# Side-chain swaps in a minibinder against a HAD family hydrolase

The target was a HAD family hydrolase from Bacteria candidate phyla.

Target sequence: MAVRAVTIDFWGTLLYDGPGSDNRYKRRRLADFASILTEAGVEVSAAALDRAYEQSASTLGRIWMQNRDVPVEQHVRAILDQVDPRLAGGLAPERLGALVRAYADPALAVPPTVDDGALGALQALAARGLTLAVVSNIMRSPGSTLRKILAHYRLLPYFSVLTFSDECRIRKPDPEIFRLTLRETGIDVEEAVHVGDDPTLDVAGAHAAGMRAIQVTSGASRAKGTLKPEATIPRLAGLPEALARLDGGG

Starting minibinder sequence: GMSKDRTYLVKIVFGKKMVVRIAEKEAKKNGELKRLLREYRRVKDEDEEDHVLSQIAYELAPYVF

Here is the predicted structure of the unmutated complex.
Amino acid sequence: MAVRAVTIDFWGTLLYDGPGSDNRYKRRRLADFASILTEAGVEVSAAALDRAYEQSASTLGRIWMQNRDVPVEQHVRAILDQVDPRLAGGLAPERLGALVRAYADPALAVPPTVDDGALGALQALAARGLTLAVVSNIMRSPGSTLRKILAHYRLLPYFSVLTFSDECRIRKPDPEIFRLTLRETGIDVEEAVHVGDDPTLDVAGAHAAGMRAIQVTSGASRAKGTLKPEATIPRLAGLPEALARLDGGG
Amino acid sequence: GMSKDRTYLVKIVFGKKMVVRIAEKEAKKNGELKRLLREYRRVKDEDEEDHVLSQIAYELAPYVF
Repeated sequence: MAVRAVTIDFWGTLLYDGPGSDNRYKRRRLADFASILTEAGVEVSAAALDRAYEQSASTLGRIWMQNRDVPVEQHVRAILDQVDPRLAGGLAPERLGALVRAYADPALAVPPTVDDGALGALQALAARGLTLAVVSNIMRSPGSTLRKILAHYRLLPYFSVLTFSDECRIRKPDPEIFRLTLRETGIDVEEAVHVGDDPTLDVAGAHAAGMRAIQVTSGASRAKGTLKPEATIPRLAGLPEALARLDGGG
Repeated sequence: GMSKDRTYLVKIVFGKKMVVRIAEKEAKKNGELKRLLREYRRVKDEDEEDHVLSQIAYELAPYVF
């Protein structure tokens, strides 16, 4: 089957967090939460906010384990509920909006590192007329933030479709996240290849959707699954050749 | 290797304290966990501590999922 579309994972494939990124994002979120809540007349200690942030994660974990997702406003509401269950309902909409922006934005200030072969790979694929899309599970940074990071690195214009789990409410490895993405491209799943680092989320998920998969191994992922991707590459620089071999072999 | 998503899921489901307790139990039969726990207890910087915690979560994922 000829390849006409490529879907690409974000984390561990296009971009990588450095050591301590999660703590830096948390510290910025909580500092801004403390400031916004104080201005709203809400007294909350730093220890209580830290505890609320960590305790709210069980709500996210339960949702994510079902391969579902929610907008990050619900992350913020879960944190506020851990402080006081009446707190979110008592805040002016402008205050809640400020908390959501403070929650969403830390990765813009300290962006993740882009794979140094990413731009060259996307350019080569675009020059061949391939349709490119992102398929990503978000963690705490929403799809709106991840779009801005792609723009910062000048990658955004290469993608016709951007599918983020918080926006579509579905997470990998559920095959529907891949199928809905390909429907937006107008290209059949059999004519598409998914590129990602996780043997379960990316390789098994893509196969369940009817796509072929290329696994990227440099994202600290050890291939421990029993499923076989159609190709493996250490980094994105190898992607154009791997795709050409899949087409040429067919 | 383990994606950020699955490592983060382990940390969310169990939390920092429980991840360490599970790792201490499993360390008797897993030398990498034993090494990582020693590193976890030695680092003083919170960002380095979280990085080591993520490595511990990565090693635990096959045992808990």

All structures and effects on binding were predicted by computation, and none was measured.

## 1. A61I

For the A61I variant, the predicted strength of binding grew. Position 61 lay in helix 4 of the binder, and neither alanine nor isoleucine kept up any contact with the target there, so the contacts did not explain the gain. The larger hydrophobic side chain may have improved packing within the binder itself. The variant became the parent.

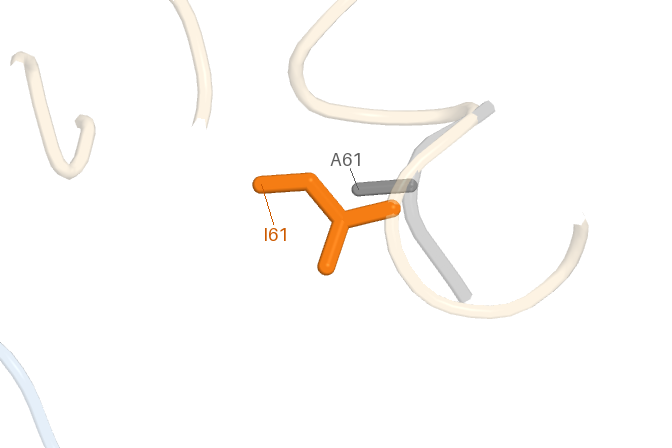
The A61I swap, with the old side chain in gray and the new one in orange; target residues, blue in close-ups, were too distant to be drawn here. Dashes in these pictures mark polar contacts in a single prediction; only those that persist from model to model count as bonds in the text.

## 2. K11E

With K11E, binding to the target was predicted to be compromised. Lys11, in helix 1 of the binder, had formed a salt bridge with the target's Asp22, and glutamate put a negative charge beside that same carboxylate. Farther along the helix, the binder's Lys4 lost its packing against target Trp11, and its Asp5 drew away from target Asn137 and Met139. Turning an attraction into a repulsion probably disturbed how the helix sat. The parent kept Lys11.

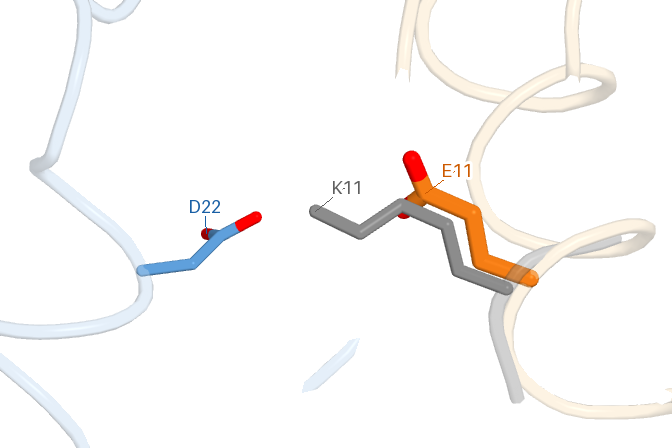
The K11E swap, shown with the target's Asp22.

## 3. D47W

The affinity prediction for D47W was a steep decline from the parent. Asp47, in the binder's helix 4, had rested against target Gly20 and formed salt bridges with target Arg24 and Arg27. With tryptophan there, the binder could not be placed reliably on the target, so no new contacts could be read. A small acid suited this arginine-rich patch, and a bulky neutral ring presumably gave up the charge pairing while also crowding the site. The swap was dropped.

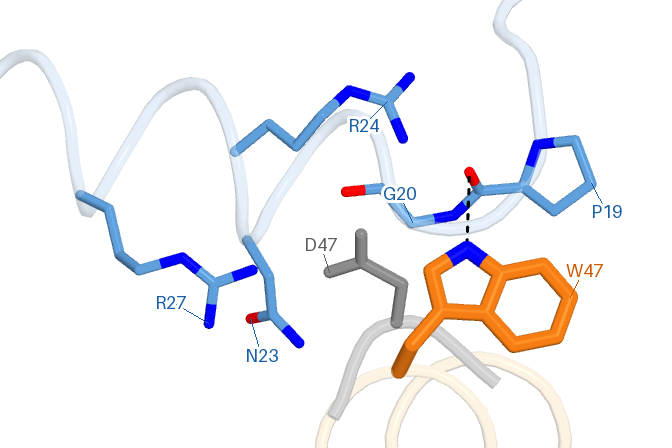
The D47W swap among target residues Pro19, Gly20, Asn23, Arg24 and Arg27.

## 4. D47G

For the D47G variant, the computed strength of binding shrank. Glycine at this helix 4 position only grazed the target's Gly20, and the salt bridges to target Arg24 and Arg27 were gone. Because glycine added no bulk, the result suggested that the carboxylate itself was useful, although glycine's tendency to loosen helices may have contributed. The loss was milder than with tryptophan, consistent with an extra cost for crowding. Asp47 stayed in the parent.

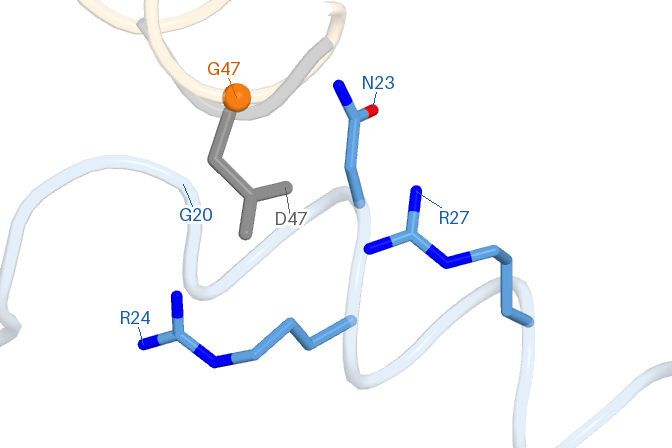
The D47G swap, with the target's Gly20, Asn23, Arg24 and Arg27.

## 5. R6D

Once R6D was made, modelled binding was severely compromised. In the parent, Arg6 of helix 1 had formed a salt bridge with the target's Asp198 and lain against both that residue and target Leu201. The variant gave no trustworthy bound arrangement. Aspartate was too short to reproduce the packing of arginine and carried the same charge as Asp198, either of which could have destabilized this end of the interface. The parent was unchanged.

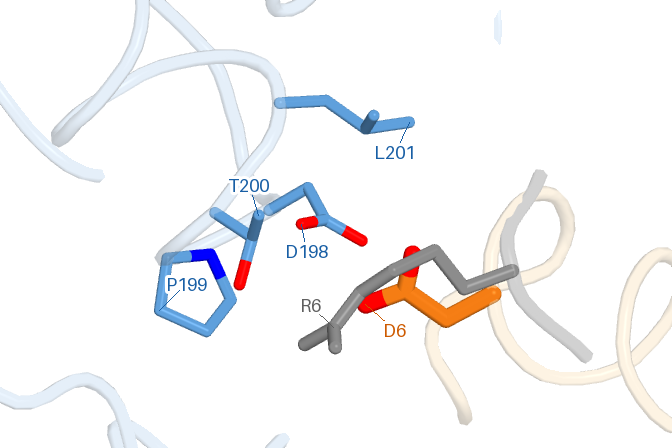
The R6D swap beside target residues Asp198, Pro199, Thr200 and Leu201.

## 6. E46W

Predicted affinity for E46W showed a decline from the parent. Glu46, in helix 4 of the binder, had made a backbone hydrogen bond to the target's Asn23, and tryptophan kept it, as might be expected of a bond through the main chain. The contacts therefore left the loss unexplained. One possibility was that a large aromatic ring was poorly accommodated beside the polar surface around target Asn23, Arg24 and Arg27. The swap was not kept.

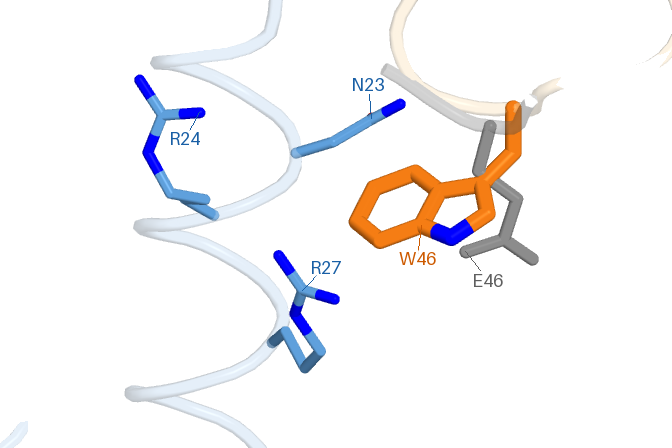
The E46W swap, shown with the target's Asn23, Arg24 and Arg27.

## 7. F65W

For the F65W variant, the predicted strength of binding persisted at about the parent's level. Phe65, in the loop at the binder's C-terminus, had leaned on the target's Met65, and tryptophan did likewise. Elsewhere, hydrogen bonds appeared from binder Asp47 to target Asn23 and from binder Tyr58 to the backbone of target Arg222, while binder Ile12 lost its contact with target Gly61. Either ring could offer the methionine a nonpolar surface, and the larger one apparently brought no net benefit. The swap was not carried forward.

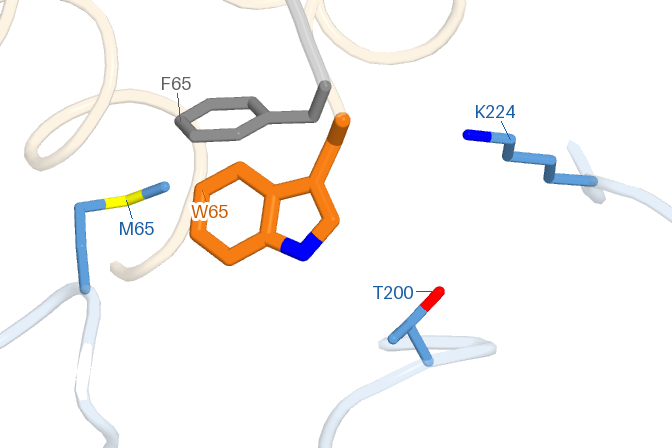
The F65W swap, with target residues Met65, Thr200 and Lys224.

## 8. F65L

With F65L, binding to the target was expected to improve. Leucine at the binder's C-terminus preserved the contact that phenylalanine had made with target Met65. The other differences lay in helix 4, where binder Asp47 gained a hydrogen bond to target Asn23 and shifted its packing from target Gly20 to Arg24. Binder Asp50 also gained a hydrogen bond to the backbone of target Asn23.

A smaller aliphatic side chain may have fitted the methionine more comfortably and let the binder settle. The new Asp47 hydrogen bond was unlikely to be the whole reason, since it had also appeared with tryptophan. The parent became A61I/F65L.

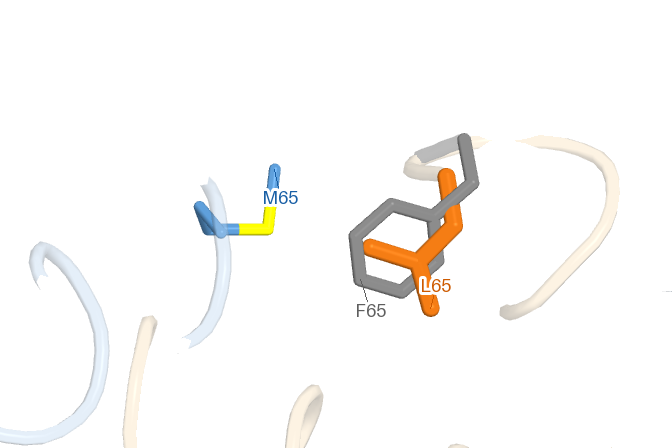
The F65L swap next to the target's Met65.

## 9. V13L

The affinity prediction for V13L was an improvement over the parent. Val13, in the binder's helix 1, had sat against the target's Gly61 and Met65. Leucine held those contacts and also reached target Arg62. In addition, binder Leu9 came up against target Gly61, and binder Ser3 against target Asp198. Leucine's longer reach probably covered the target helix more fully where glycine left room, and its greater preference for helices may have helped. The parent became V13L/A61I/F65L.

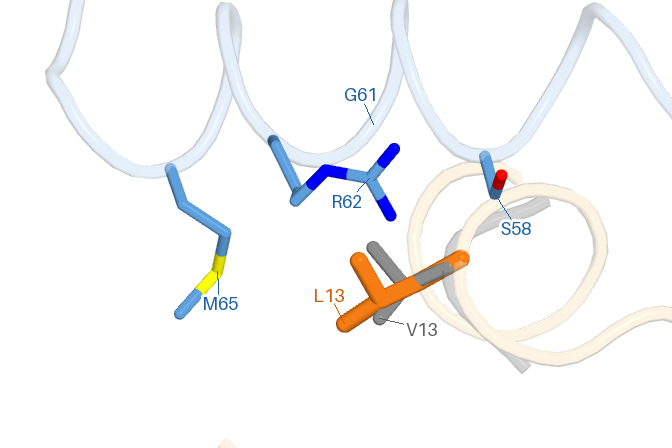
The V13L swap, shown with target residues Ser58, Gly61, Arg62 and Met65.

## 10. G1Y

For the G1Y variant, the modelled strength of binding held roughly steady. Gly1, in the binder's N-terminal loop, had only brushed the target's Ser218. Tyrosine lay against target Gly12 and Tyr16, while binder Ser3 lost its packing with target Asp198. The gain and the loss may have cancelled, or contacts made by a mobile chain end may simply have been worth little. The parent kept Gly1.

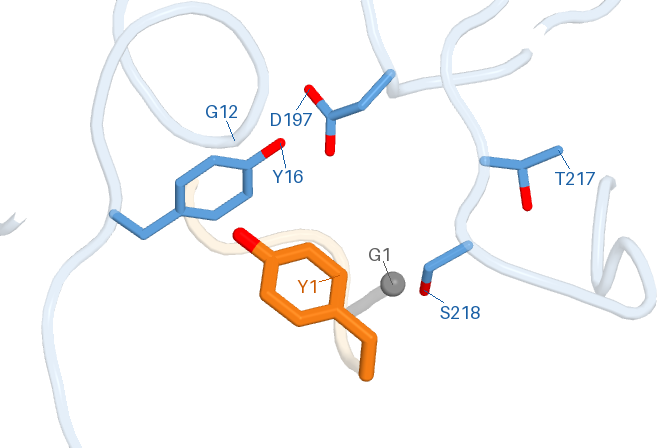
The G1Y swap among the target's Gly12, Tyr16, Asp197, Thr217 and Ser218.

## 11. R6V

With R6V in place, predicted binding was badly compromised. Arg6 of binder helix 1 had stretched along the target's Asp198, Thr200 and Leu201, pairing its charge with Asp198. Valine retained only the contact with Leu201. Helix 4 was affected too, as binder Asp47 lost its packing against target Arg24 and binder Asp50 lost its hydrogen bond to the backbone of target Asn23.

Read alongside R6D, this suggested that a repelling charge was not needed for a large loss, and that removing arginine's positive charge and reach was enough. The swap was discarded.

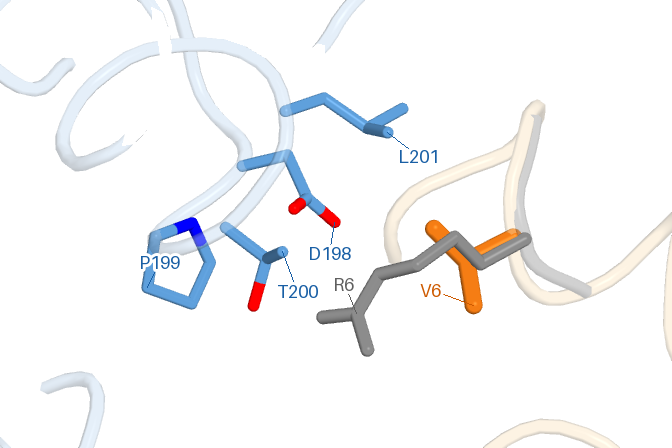
The R6V swap, with target residues Asp198, Pro199, Thr200 and Leu201.

## 12. E46S

Computed affinity for E46S showed no real departure from the parent. In this parent, Glu46 of helix 4 had only glancing contact with the target's Asn23 and Arg27. Serine made a hydrogen bond to Asn23, while binder Ser3 no longer packed against target Asp198. The glutamate's charge thus seemed dispensable, which pointed to bulk or hydrophobicity as the likelier trouble with E46W. The parent kept Glu46.

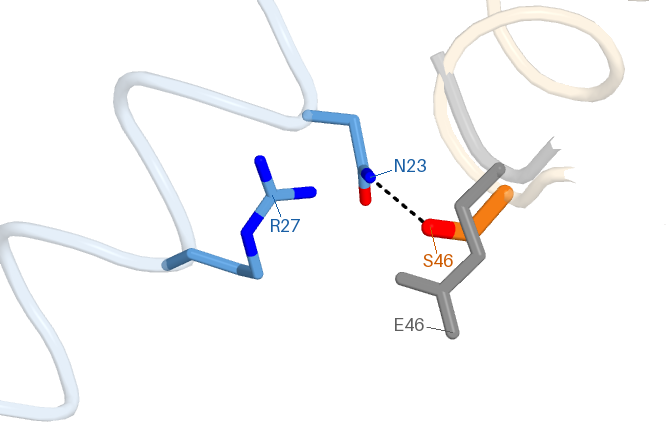
The E46S swap beside the target's Asn23 and Arg27.

## 13. L9Q

For the L9Q variant, the expected strength of binding fell. Leu9, in binder helix 1, had nestled against the target's Gly61, Trp64 and Met65. Glutamine touched only Trp64, and binder Arg6 lost its contact with target Thr200. This face of the target helix was largely nonpolar, so an amide probably paid to shed water without finding a hydrogen-bond partner in return. Leu9 remained in the parent.

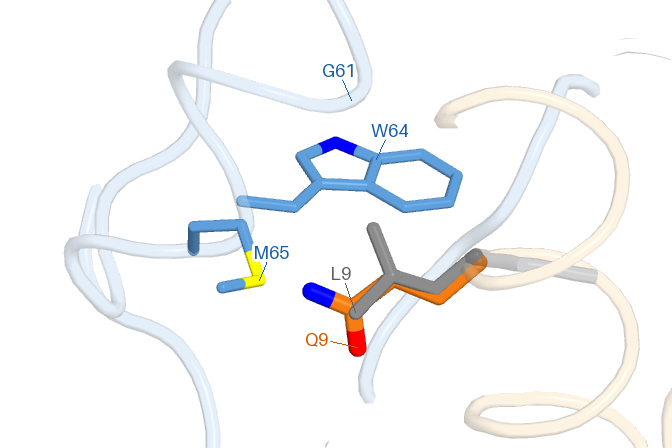
The L9Q swap, shown with target residues Gly61, Trp64 and Met65.

## 14. K11H

When K11H was made, binding was predicted to be greatly compromised. The salt bridge from Lys11 in binder helix 1 to target Asp22 disappeared, and histidine found no lasting contact of its own. Binder Asp47 returned to target Gly20, giving up its hydrogen bond to target Asn23 and its packing against target Arg24. Binder Asp50 moved away from the like charge of target Asp22, which evidently did not compensate.

Being shorter than lysine and mostly uncharged, histidine was probably unable to pair with the aspartate. Both swaps here pointed to a need for positive charge. The contacts did not show why histidine cost more than glutamate had, and the two were judged against different parents. Lys11 was retained.

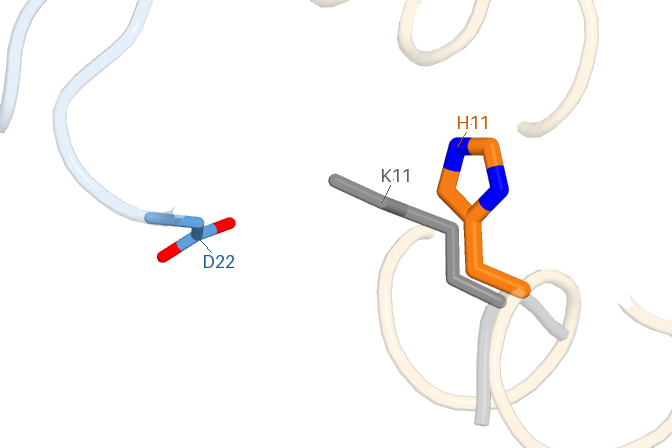
The K11H swap, with the target's Asp22.

## 15. S54T

The affinity prediction for S54T was essentially no change from the parent. Ser54, in binder helix 4, had been at the edge of contact with the target's Asp22, and threonine was equally marginal. Binder Arg6 lost its packing against target Thr200 without evident cost. Exchanging one small hydroxyl side chain for another probably mattered little at so peripheral a position. The swap was not adopted.

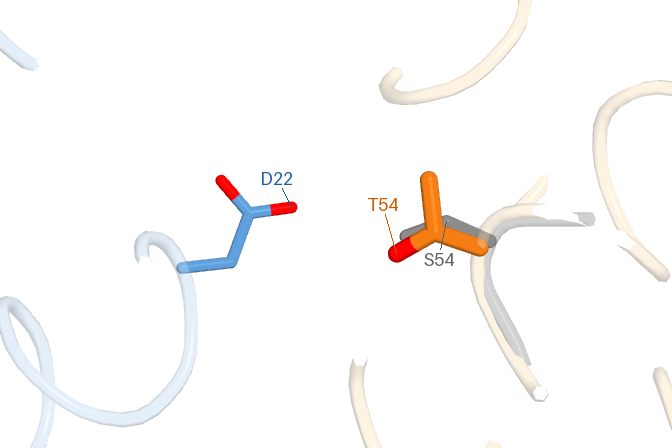
The S54T swap, shown with the target's Asp22.

## The final design and the target's preferences

The best design was V13L/A61I/F65L, whose predicted binding was far better than that of the start and whose interface was modelled with confidence.

Final sequence: GMSKDRTYLVKILFGKKMVVRIAEKEAKKNGELKRLLREYRRVKDEDEEDHVLSQIAYELIPYVL

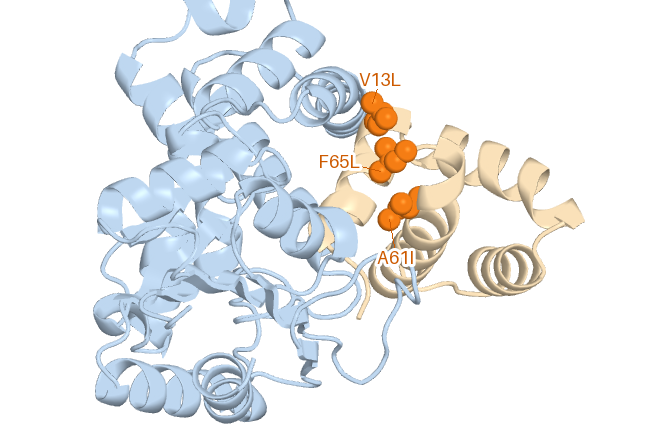
The whole final complex, with the target in pale blue, the binder in pale orange and the side chains changed by V13L/A61I/F65L as orange spheres.

The predictions favored a binder whose helix 1 presented a hydrophobic face to the target helix running through Ala57, Gly61, Trp64 and Met65. Leucine did better than glutamine at binder position 9 and better than valine at position 13. The binder's Tyr8 and Ile12, which were not varied, completed this face against target Trp64, and Tyr8 also hydrogen-bonded to target Arg140. At binder position 65, leucine was preferred to either aromatic ring as a partner for target Met65. Isoleucine was favored over alanine at binder position 61, despite having no stable contact with the target.

Around that face, the predictions favored matched charges: long, positive side chains at binder positions 6 and 11 for target Asp198 and Asp22, and a small acid at position 47 for target Arg24 and Arg27. Binder Lys4 paired with target Asp17 and Asp22, and binder Asp5 with target Arg171, although no swap tested their importance.

The changes to avoid, by these predictions, were removing or reversing the charge at binder positions 6, 11 and 47, making position 9 polar, and placing tryptophan at position 46 or 47. Tyrosine at position 1, serine at 46 and threonine at 54 were tolerated but brought no predicted gain in binding.